# Substitutions in an antibody Fv against flagellar protein FliT

Target, flagellar protein FliT: MNHAPHLYFAWQQLVEKSQLMLRLATEEQWDELIASEMAYVNAVQEIAHLTEEVDPSTTMQEQLRPMLRLILDNESKVKQLLQIRMDELAKLVGQSSVQKSVLSAYGDQGGFVLAPQDNLF

Starting Fv, with heavy chain (HC) and light chain (LC) each numbered sequentially: VH: QVQLVQSGAEVKKPGASVKVSCKASGYTFTRLFMHWVRQAPGQGLEWIGYIVPLLGKAYYNQKFKNRVTMTRDTSTSTAYMELSRLRSEDTAVYYCARSDLSRLFYQGIIAIWGQGTTLTVSS VL: DIQMTQSPSSLSASVGDRVTITCKASQSLSLDLDNLLNWYQQKPGKAPKLLIYAASSLQSGVPSRFSGSGSGTDFTLTISPVQAEDFATYYCQQSRKRPFTFGAGTKLELK

The two are predicted to dock like this:
């Protein structure tokens, strides 16, 4: 069975989901960004599954590399935008109790692939 | 400060079940995978599985599939592993451990480990 | 399942020595220029500590005297120079395919 078209399609889906996440973060649609994260994580798990079944050929790996770079770049930009937003919410919570509800919602929904770096890593 | 704090030591008889908890703090619990790894006395490390906390989905080493259940409670940032039909061979230290990076293909890299929970299974 | 064969099972060294530990996988660990092989240090009574990920990447906070190399199925952890705190057991682990599997360990002892 040739798995190359299925692997390429799964990668294309992951690229599209990462582009959607970047667009949502850029447009400050934070609730939609949080909601999109489950689909992104499912797509990551699908790629993990497919790459466990069949090692991609050298040619396939060359085709996938630009997609990986784009995905990682998009993830980095989303993380940066989300960190800026979390910092803004933290300032607002210091000013009112109503703002605490908003920060708590975003903090709990901060996303799987968007975890801030910690010096304990 | 990232911490994983596990429940205390357990002594069980063969045939019983055990449920170990792992409370996470210092990071957003749903952002990274939680692994479970065990180590029998004087032996090496054995991967049991991981849970994806955002999804509530677990992926098990087939060796344990019919006896292990991994769950989580996102409201308390706590992961759980239940092992049933215990045998003396299940005597080990059980670790919860978090992946290091959310990057594609890096979910199996385990960077932050809990203190371990000792399970003794004896008649 | 991918079997990980680690050698030697133990070795003795003095502070200041250069030490190498090898790990062989039953299948290639390569994916997209990465090699999904990780190294851990474990001291008695303690949880493992990640040293090296993806064959050669040094984990944050780990001293540069630790280095990893290799590709495909053959990997090496090097400690140079060995320090007093480095006497421990070292494990390799593959994260290429589930179930993730560990080598049997290499105990580094003071000569």
């Amino acid at each position: 069975m040739n798995h190359a078209p299925h692997l390429y399609f799964a990668w294309q889906q992951l690229v599209e989901k990462s582009q959607l996440m970047l667009r949502l973060a850029t447009e400050e649609q934070w609730d939609e960004l949080i909601a999109s994260e489950m689909a992104y994580v499912n797509a990551v798990q699908e790629i993990a599954h497919l790459t466990e079944e069949v090692d991609p050929s050298t040619t396939m790996q060359e085709q996938l590399r630009p997609m990986l770079r784009l995905i990682l770049d998009n993830e980095s930009k989303v993380k940066q935008l989300l960190q800026i937003r979390m910092d803004e919410l933290a300032k607002l919570v210091g000013q009112s109790s109503v703002q605490k509800s908003v920060l708590s919602a975003y903090g709990d929904q901060g996303g799987f692939v968007l975890a801030p770096q910690d010096n304990l890593f | 400060q990232v911490q994983l704090v596990q429940s205390g030591a357990e002594v069980k008889k063969p045939g019983a079940s055990v449920k170990v908890s792992c409370k996470a703090s210092g990071y957003t619990f749903t952002r990274l995978f939680m692994h479970w790894v065990r180590q029998a006395p004087g032996q090496g490390l054995e991967w049991i599985g991981y849970i994806v906390p955002l999804l509530g989905k677990a992926y098990y080493n087939q060796k344990f599939k019919n006896r292990v259940t991994m769950t989580r409670d996102t409201s308390t940032s706590t992961a759980y592993m239940e092992l049933s039909r215990l045998r003396s061979e299940d005597t080990a230290v059980y670790y919860c451990a978090r992946s290091d990076l959310s990057r594609l293909f890096y979910q199996g890299i385990i960077a932050i480990w809990g203190q371990g929970t000792t399970l003794t299974v004896s008649s | 399942d991918i079997q990980m064969t680690q050698s030697p099972s133990s070795l003795s060294a003095s502070v200041g020595d250069r030490v190498t530990i090898t790990c062989k996988a039953s299948q290639s660990l390569s994916l997209d220029l990465d090699n999904l092989l990780n190294w851990y240090q474990q001291k008695p009574g303690k949880a493992p500590k990640l040293l090296i990920y993806a064959a050669s990447s040094l984990q944050s906070g780990v001293p540069s005297r630790f280095s990893g190399s290799g590709s495909g199925t053959d990997f090496t952890l090097t400690i140079s120079p060995v320090q007093a705190e480095d006497f421990a057991t070292y494990y390799c682990q593959q994260s290429r395919k589930r179930p993730f599997t560990f080598g049997a360990g290499t105990k580094l002892e003071l000569k």

All structures and binding outcomes described here were computed predictions, and none was measured.

1. HC Ser99Ile/Phe105Tyr. The predicted outcome was a large loss of affinity against the starting design, which remained the template. HC Phe105 had rested against FliT Trp11, Ile47 and Thr51, while HC Ser99 had no consistent target contact. The variant could not be placed reliably on FliT, so neither the added bulk at 99 nor the hydroxyl at 105 could be singled out.

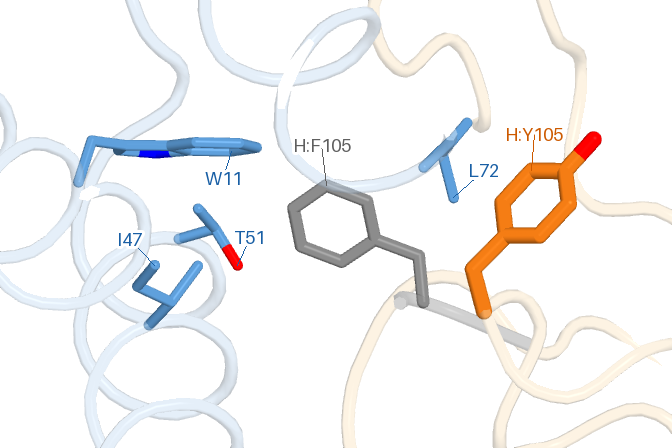
HC Phe105Tyr laid onto the earlier design's pose, with the old side chain gray, the new one orange and FliT Trp11, Ile47, Thr51 and Leu72 blue. These views use one predicted model apiece and draw its polar contacts as dashes; the description keeps to bonds found in a majority of the models.

2. For the LC Leu33Asp variant, computed affinity declined sharply, and the template was kept. The leucine had lain against FliT Arg65. Aspartate can pair with arginine, but no dependable binding mode emerged. A plausible reading is that this position needed nonpolar contact with the hydrocarbon stretch of the arginine more than an opposite charge.

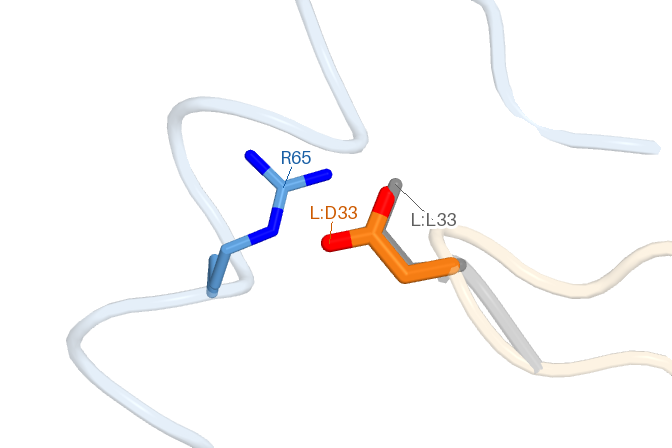
LC Leu33Asp laid onto the earlier design's pose, with FliT Arg65.

3. In the HC Leu101Thr variant, predicted recognition of FliT was greatly improved, and it became the template. The leucine had only grazed FliT Gln117, and the smaller, polar threonine made no lasting contact. The Fv repositioned: HC Tyr50 packed against FliT Gln45, and HC Lys57 and the HC Leu104 backbone formed hydrogen bonds to FliT Asn42 and Glu75, respectively. Some packing against FliT Trp11, Thr51 and Phe112 was lost. The benefit was probably indirect, through the seating of CDR-H3.

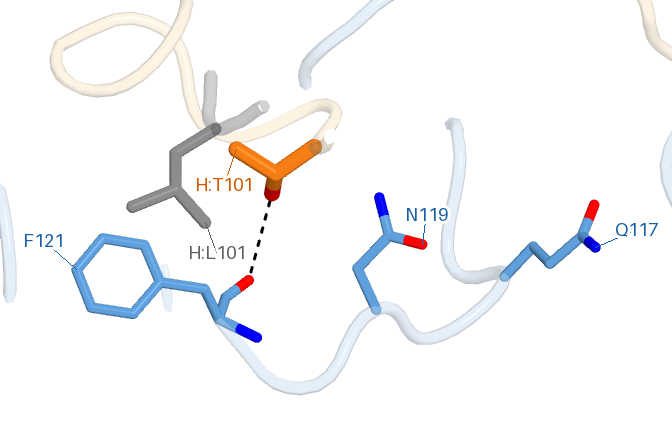
HC Leu101Thr with FliT Gln117, Asn119 and Phe121.

4. The HC Tyr50His/LC Arg98Tyr variant was predicted to lose much of the template's affinity and was dropped. HC Tyr50 had packed against and hydrogen-bonded to FliT Gln45. LC Arg98 had bonded to the same glutamine, touched FliT Ala48 and formed a salt bridge with FliT Glu52. With no trustworthy pose for the variant, the loss could not be assigned to either substitution.

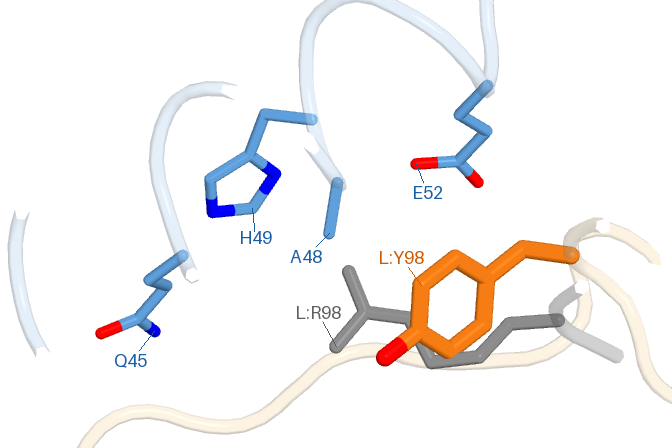
LC Arg98Tyr with FliT Gln45, Ala48, His49 and Glu52.

5. Versus the template, HC Arg103His bound worse in the model and was not kept. The arginine had only brushed FliT Leu72, Glu75 and Lys79, whereas histidine hydrogen-bonded to the latter two and also reached FliT Leu120. Next door, HC Leu104 gained contact with FliT Val113 but lost its backbone hydrogen bond to FliT Glu75. The new bonds may have come at the price of a better loop arrangement.

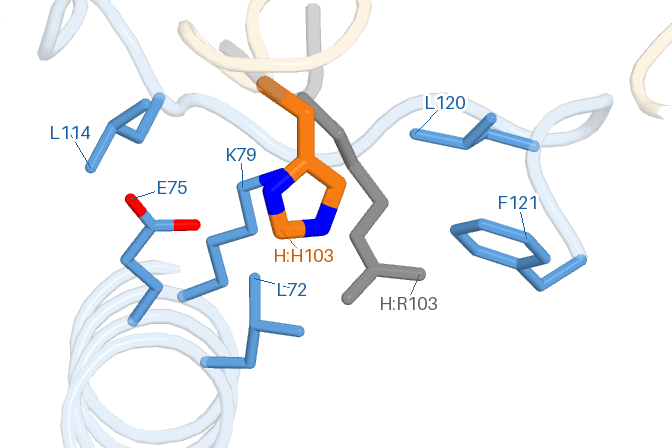
HC Arg103His with FliT Leu72, Glu75, Lys79 and Leu120.

6. LC Asp34Arg. The predicted outcome was a large loss of affinity, leaving the template unchanged. The aspartate had no regular partner on FliT. Arginine hydrogen-bonded to the backbone of FliT Asn119 and Leu120 and lay against the target's last two residues. The pose moved, and the three contacts gained in variant 3 disappeared. Engaging the C-terminus apparently drew the Fv away from a more favorable position.

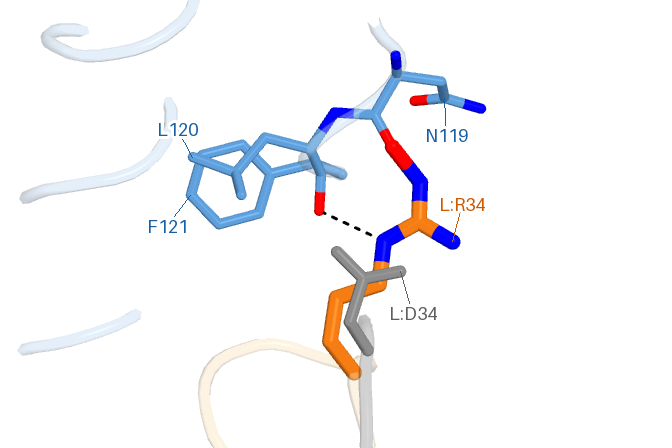
LC Asp34Arg with FliT Asn119, Leu120 and Phe121, the old binder laid onto the new pose.

7. For the LC Asp34Met variant, modelled affinity declined, and the substitution was set aside. Neither residue held a steady target contact, yet the pose changed. HC Leu104 gained packing against FliT Trp11 and Ile47 but lost its bond to FliT Glu75, and HC Tyr50 no longer packed against FliT Gln45. Both replacements of LC Asp34 shared these losses, suggesting that the aspartate helped to position the loops.

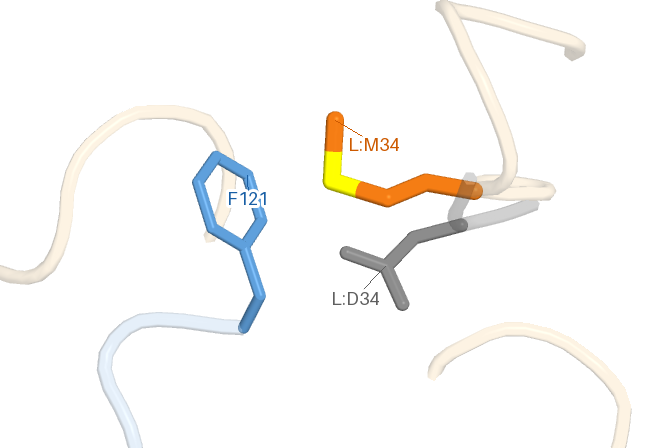
LC Asp34Met with FliT Phe121, the old binder laid onto the new pose.

8. In the LC Asp32Phe variant, predicted recognition was improved, and it became the template. The aspartate had formed a salt bridge with FliT Arg69 and touched FliT Leu72. In a shifted pose, phenylalanine nestled among FliT Trp11, Gln61, Leu64 and Leu68, with its backbone hydrogen-bonded to that glutamine, and HC Arg103 settled against FliT Leu72. Covering this largely hydrophobic helical surface with a ring seemingly outweighed losing the salt bridge and the HC Leu104 bond to FliT Glu75.

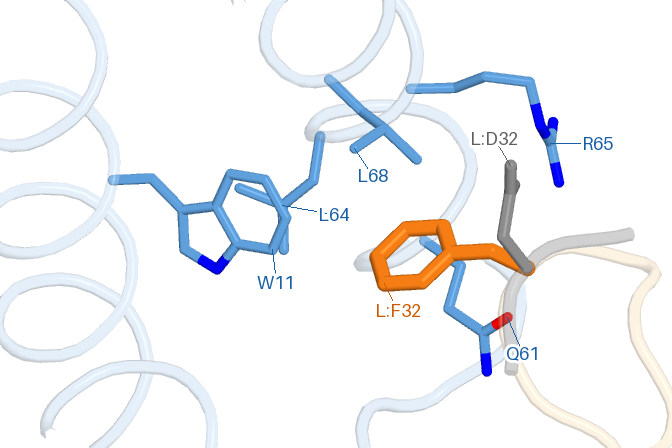
LC Asp32Phe with FliT Trp11, Gln61, Leu64, Arg65 and Leu68, the old binder laid onto the new pose.

9. The HC Asp100Leu/Leu104Ile variant was predicted to gain affinity, and both substitutions entered the template. HC Asp100 had hydrogen-bonded to FliT Asn119, while leucine found no stable partner. HC Ile104 kept the packing against FliT Val44 and Ile47 but no longer met FliT Trp11. These contacts did not explain the gain, which could have come from removing a charge, adding a β-branched side chain, or both.

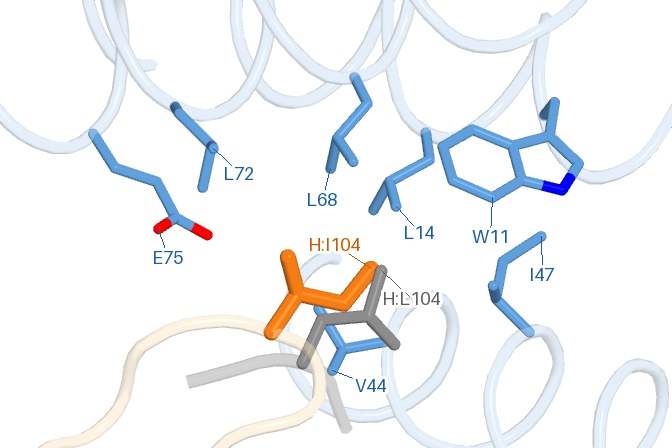
HC Leu104Ile with FliT Trp11, Leu14, Val44, Ile47 and nearby residues.

10. Versus the template, HC Arg103Gly was computed to bind worse and was discarded. Removing the side chain ended its packing against FliT Leu72, and a new hydrogen bond from HC Thr28 to the FliT Gly107 backbone evidently did not compensate. Glycine may also have loosened the loop. Together with the histidine result, this suggested that the long arginine side chain suited the site.

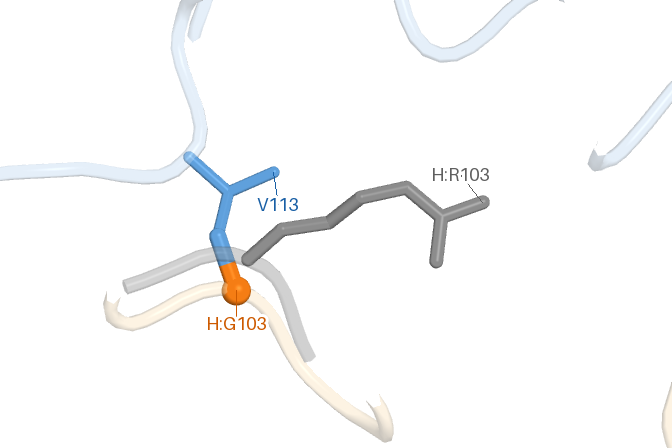
HC Arg103Gly with FliT Val113, the old binder laid onto the new pose.

11. HC Phe33Ile/LC Arg96Lys. The predicted outcome was little change in affinity, and the template stood. HC Phe33 had packed against FliT Gln45, which isoleucine hardly reached. LC Arg96 had made a salt bridge with FliT Asp55 and a hydrogen bond to the FliT Thr51 backbone, whereas lysine only skimmed FliT Glu52 and Asp55. In the altered pose, HC Val52 met FliT Gln45 and HC Arg103 hydrogen-bonded to FliT Ser76 and the FliT Leu72 backbone, perhaps offsetting the losses.

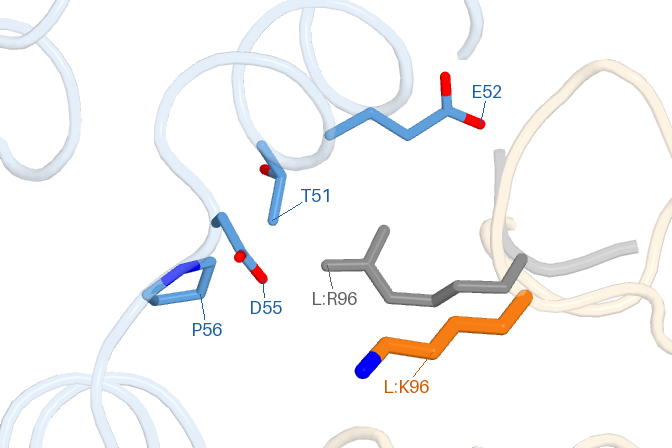
LC Arg96Lys with FliT Thr51, Glu52, Asp55 and Pro56.

12. For the HC Phe105Val variant, computed affinity held about steady, and the template was retained. The ring's contacts with FliT Trp11, Ile47 and Thr51 gave way to valine packing against FliT Leu68. As the Fv moved, HC Val52 reached FliT Gln45 and LC Leu31 left FliT Pro56. The interface appeared able to adjust to the loss of a well-packed aromatic group.

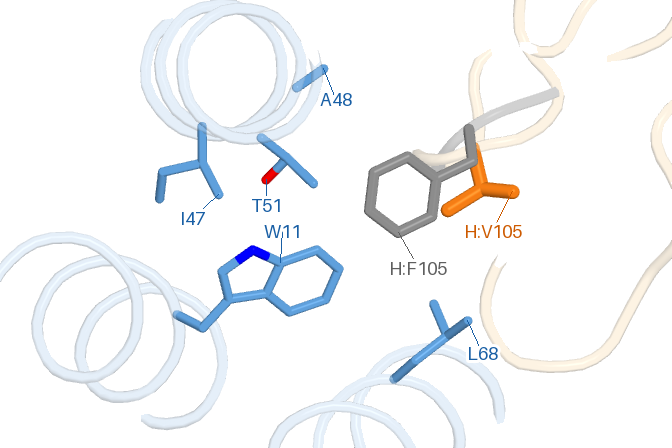
HC Phe105Val with FliT Trp11, Ile47, Ala48, Thr51 and Leu68.

13. In the HC Val52Leu/LC Phe32His variant, predicted recognition roughly equalled that of the template, which stayed in place. Both residues at HC 52 made only marginal contact with FliT Val41. LC His32 lost FliT Trp11 but preserved the packing against FliT Gln61, Leu64 and Leu68 and the backbone hydrogen bond. A shift in pose added HC contacts with FliT Val113 and Leu120 and broke the HC Tyr50 bond to FliT Gln45. A more polar ring thus seemed acceptable at LC 32, at least in this pairing.

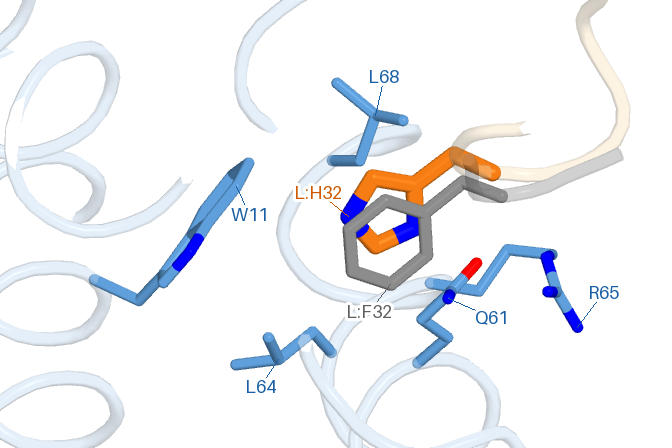
LC Phe32His with FliT Trp11, Gln61, Leu64, Arg65 and Leu68.

14. The LC Arg96Leu variant was predicted to lose affinity and was not carried forward. Leucine could reproduce neither the salt bridge with FliT Asp55 nor the bond to the FliT Thr51 backbone, and it merely grazed FliT Glu52. The Fv shifted, adding CDR-L1 contacts but separating HC Phe33 from FliT Gln45. A purely nonpolar side chain was probably a poor match for this acidic patch.

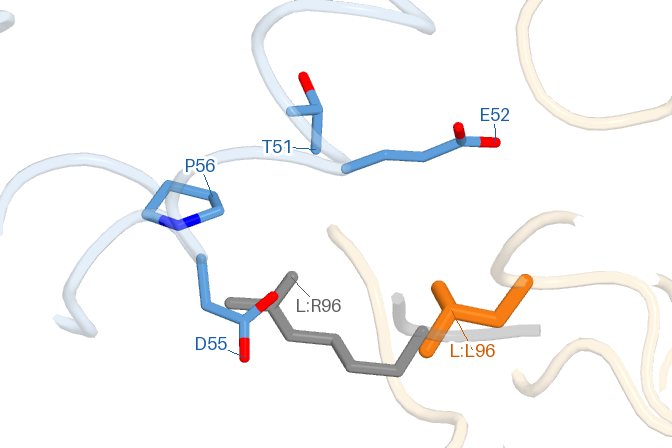
LC Arg96Leu with FliT Thr51, Glu52, Asp55 and Pro56.

15. Versus the template, LC Arg96Tyr bound about equally well in the model and was not adopted. Tyrosine gave up the arginine's salt bridge and its bond to FliT Thr51, but lay against FliT Asp55 and hydrogen-bonded to it. The pose shifted with the same CDR-L1 gains seen for leucine. That comparison implied that a hydrogen-bond donor mattered more here than a positive charge.

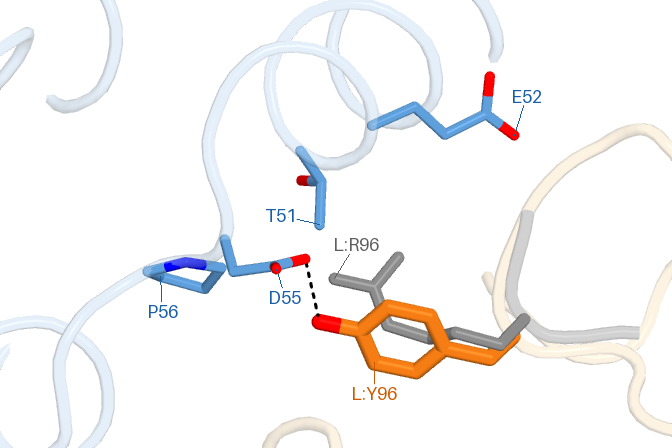
LC Arg96Tyr with FliT Thr51, Glu52, Asp55 and Pro56.

16. HC Phe105Asp. The predicted outcome was essentially unchanged affinity, and the template kept its phenylalanine. Like valine, aspartate left FliT Trp11, Ile47 and Thr51 for FliT Leu68. In the adjusted pose, HC Ile104 picked up FliT Trp11, HC Val52 met FliT Gln45 and HC Lys57 hydrogen-bonded to FliT Asn42. These gains may explain why even a charge was tolerated beside a hydrophobic surface.

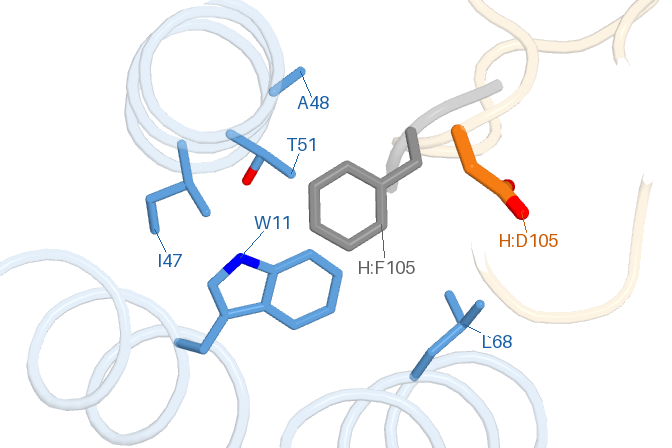
HC Phe105Asp with FliT Trp11, Ile47, Ala48, Thr51 and Leu68.

17. For the LC Arg98Tyr variant, modelled affinity stayed about level, and the template was unchanged. Tyrosine lost the salt bridge with FliT Glu52 but, despite a shift in pose, kept the packing and the hydrogen bond from its own backbone to that residue. The charge therefore looked dispensable. This cast suspicion on HC Tyr50His, or the combination, in variant 4, although the templates differed.

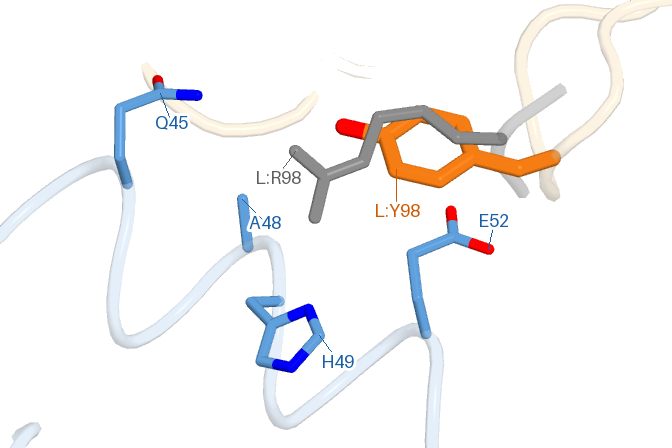
LC Arg98Tyr with FliT Gln45, Ala48, His49 and Glu52.

The best design overall was variant 9, which carried HC Asp100Leu/Leu101Thr/Leu104Ile and LC Asp32Phe. It was predicted to bind far better than the starting Fv, with a confidently modelled interface.

Final sequence: VH: QVQLVQSGAEVKKPGASVKVSCKASGYTFTRLFMHWVRQAPGQGLEWIGYIVPLLGKAYYNQKFKNRVTMTRDTSTSTAYMELSRLRSEDTAVYYCARSLTSRIFYQGIIAIWGQGTTLTVSS VL: DIQMTQSPSSLSASVGDRVTITCKASQSLSLFLDNLLNWYQQKPGKAPKLLIYAASSLQSGVPSRFSGSGSGTDFTLTISPVQAEDFATYYCQQSRKRPFTFGAGTKLELK

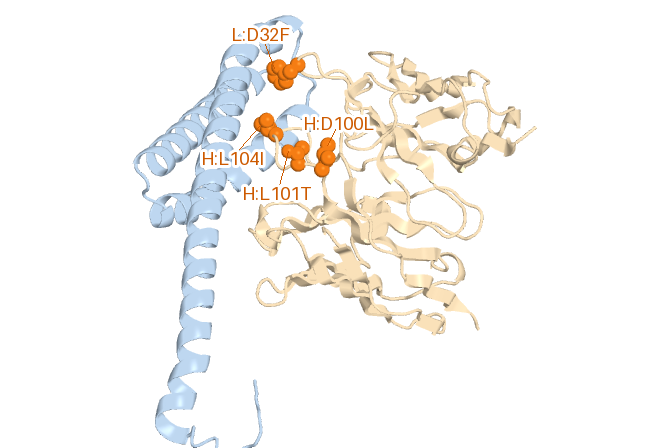
The whole final complex, with FliT pale blue, the Fv pale orange and the side chains that differ from the start as orange spheres.

The predictions favored a binder that covered the nonpolar surface of the FliT helices and met the adjoining acidic patch with polar groups. LC 32 did best with a ring against FliT Gln61, Leu64 and Leu68. Leucine was preferred to aspartate at LC 33, beside FliT Arg65, and arginine to histidine or glycine at HC 103, beside FliT Leu72. Elsewhere in CDR-H3, the models favored threonine at HC 101 and the HC Leu100/Ile104 pair, with the isoleucine against FliT Val44 and Ile47. HC Leu54 and Leu55, never varied, covered FliT Met38 and Val41, while the aromatic HC Phe33, Tyr50 and Tyr59 surrounded FliT Gln45.

LC Arg96, Lys97 and Arg98 engaged the patch formed by FliT Glu52 and Asp55. There the predictions favored a hydrogen-bond donor at LC 96, though tyrosine could stand in for either arginine singly. HC 105 was permissive despite its packing. The changes to avoid were a purely nonpolar residue at LC 96, an acid at LC 33, shortening HC Arg103, and replacing LC Asp34 with methionine or especially arginine. HC Ser99Ile, HC Phe105Tyr and HC Tyr50His remained suspect, having appeared only in pairs with much weaker predicted binding.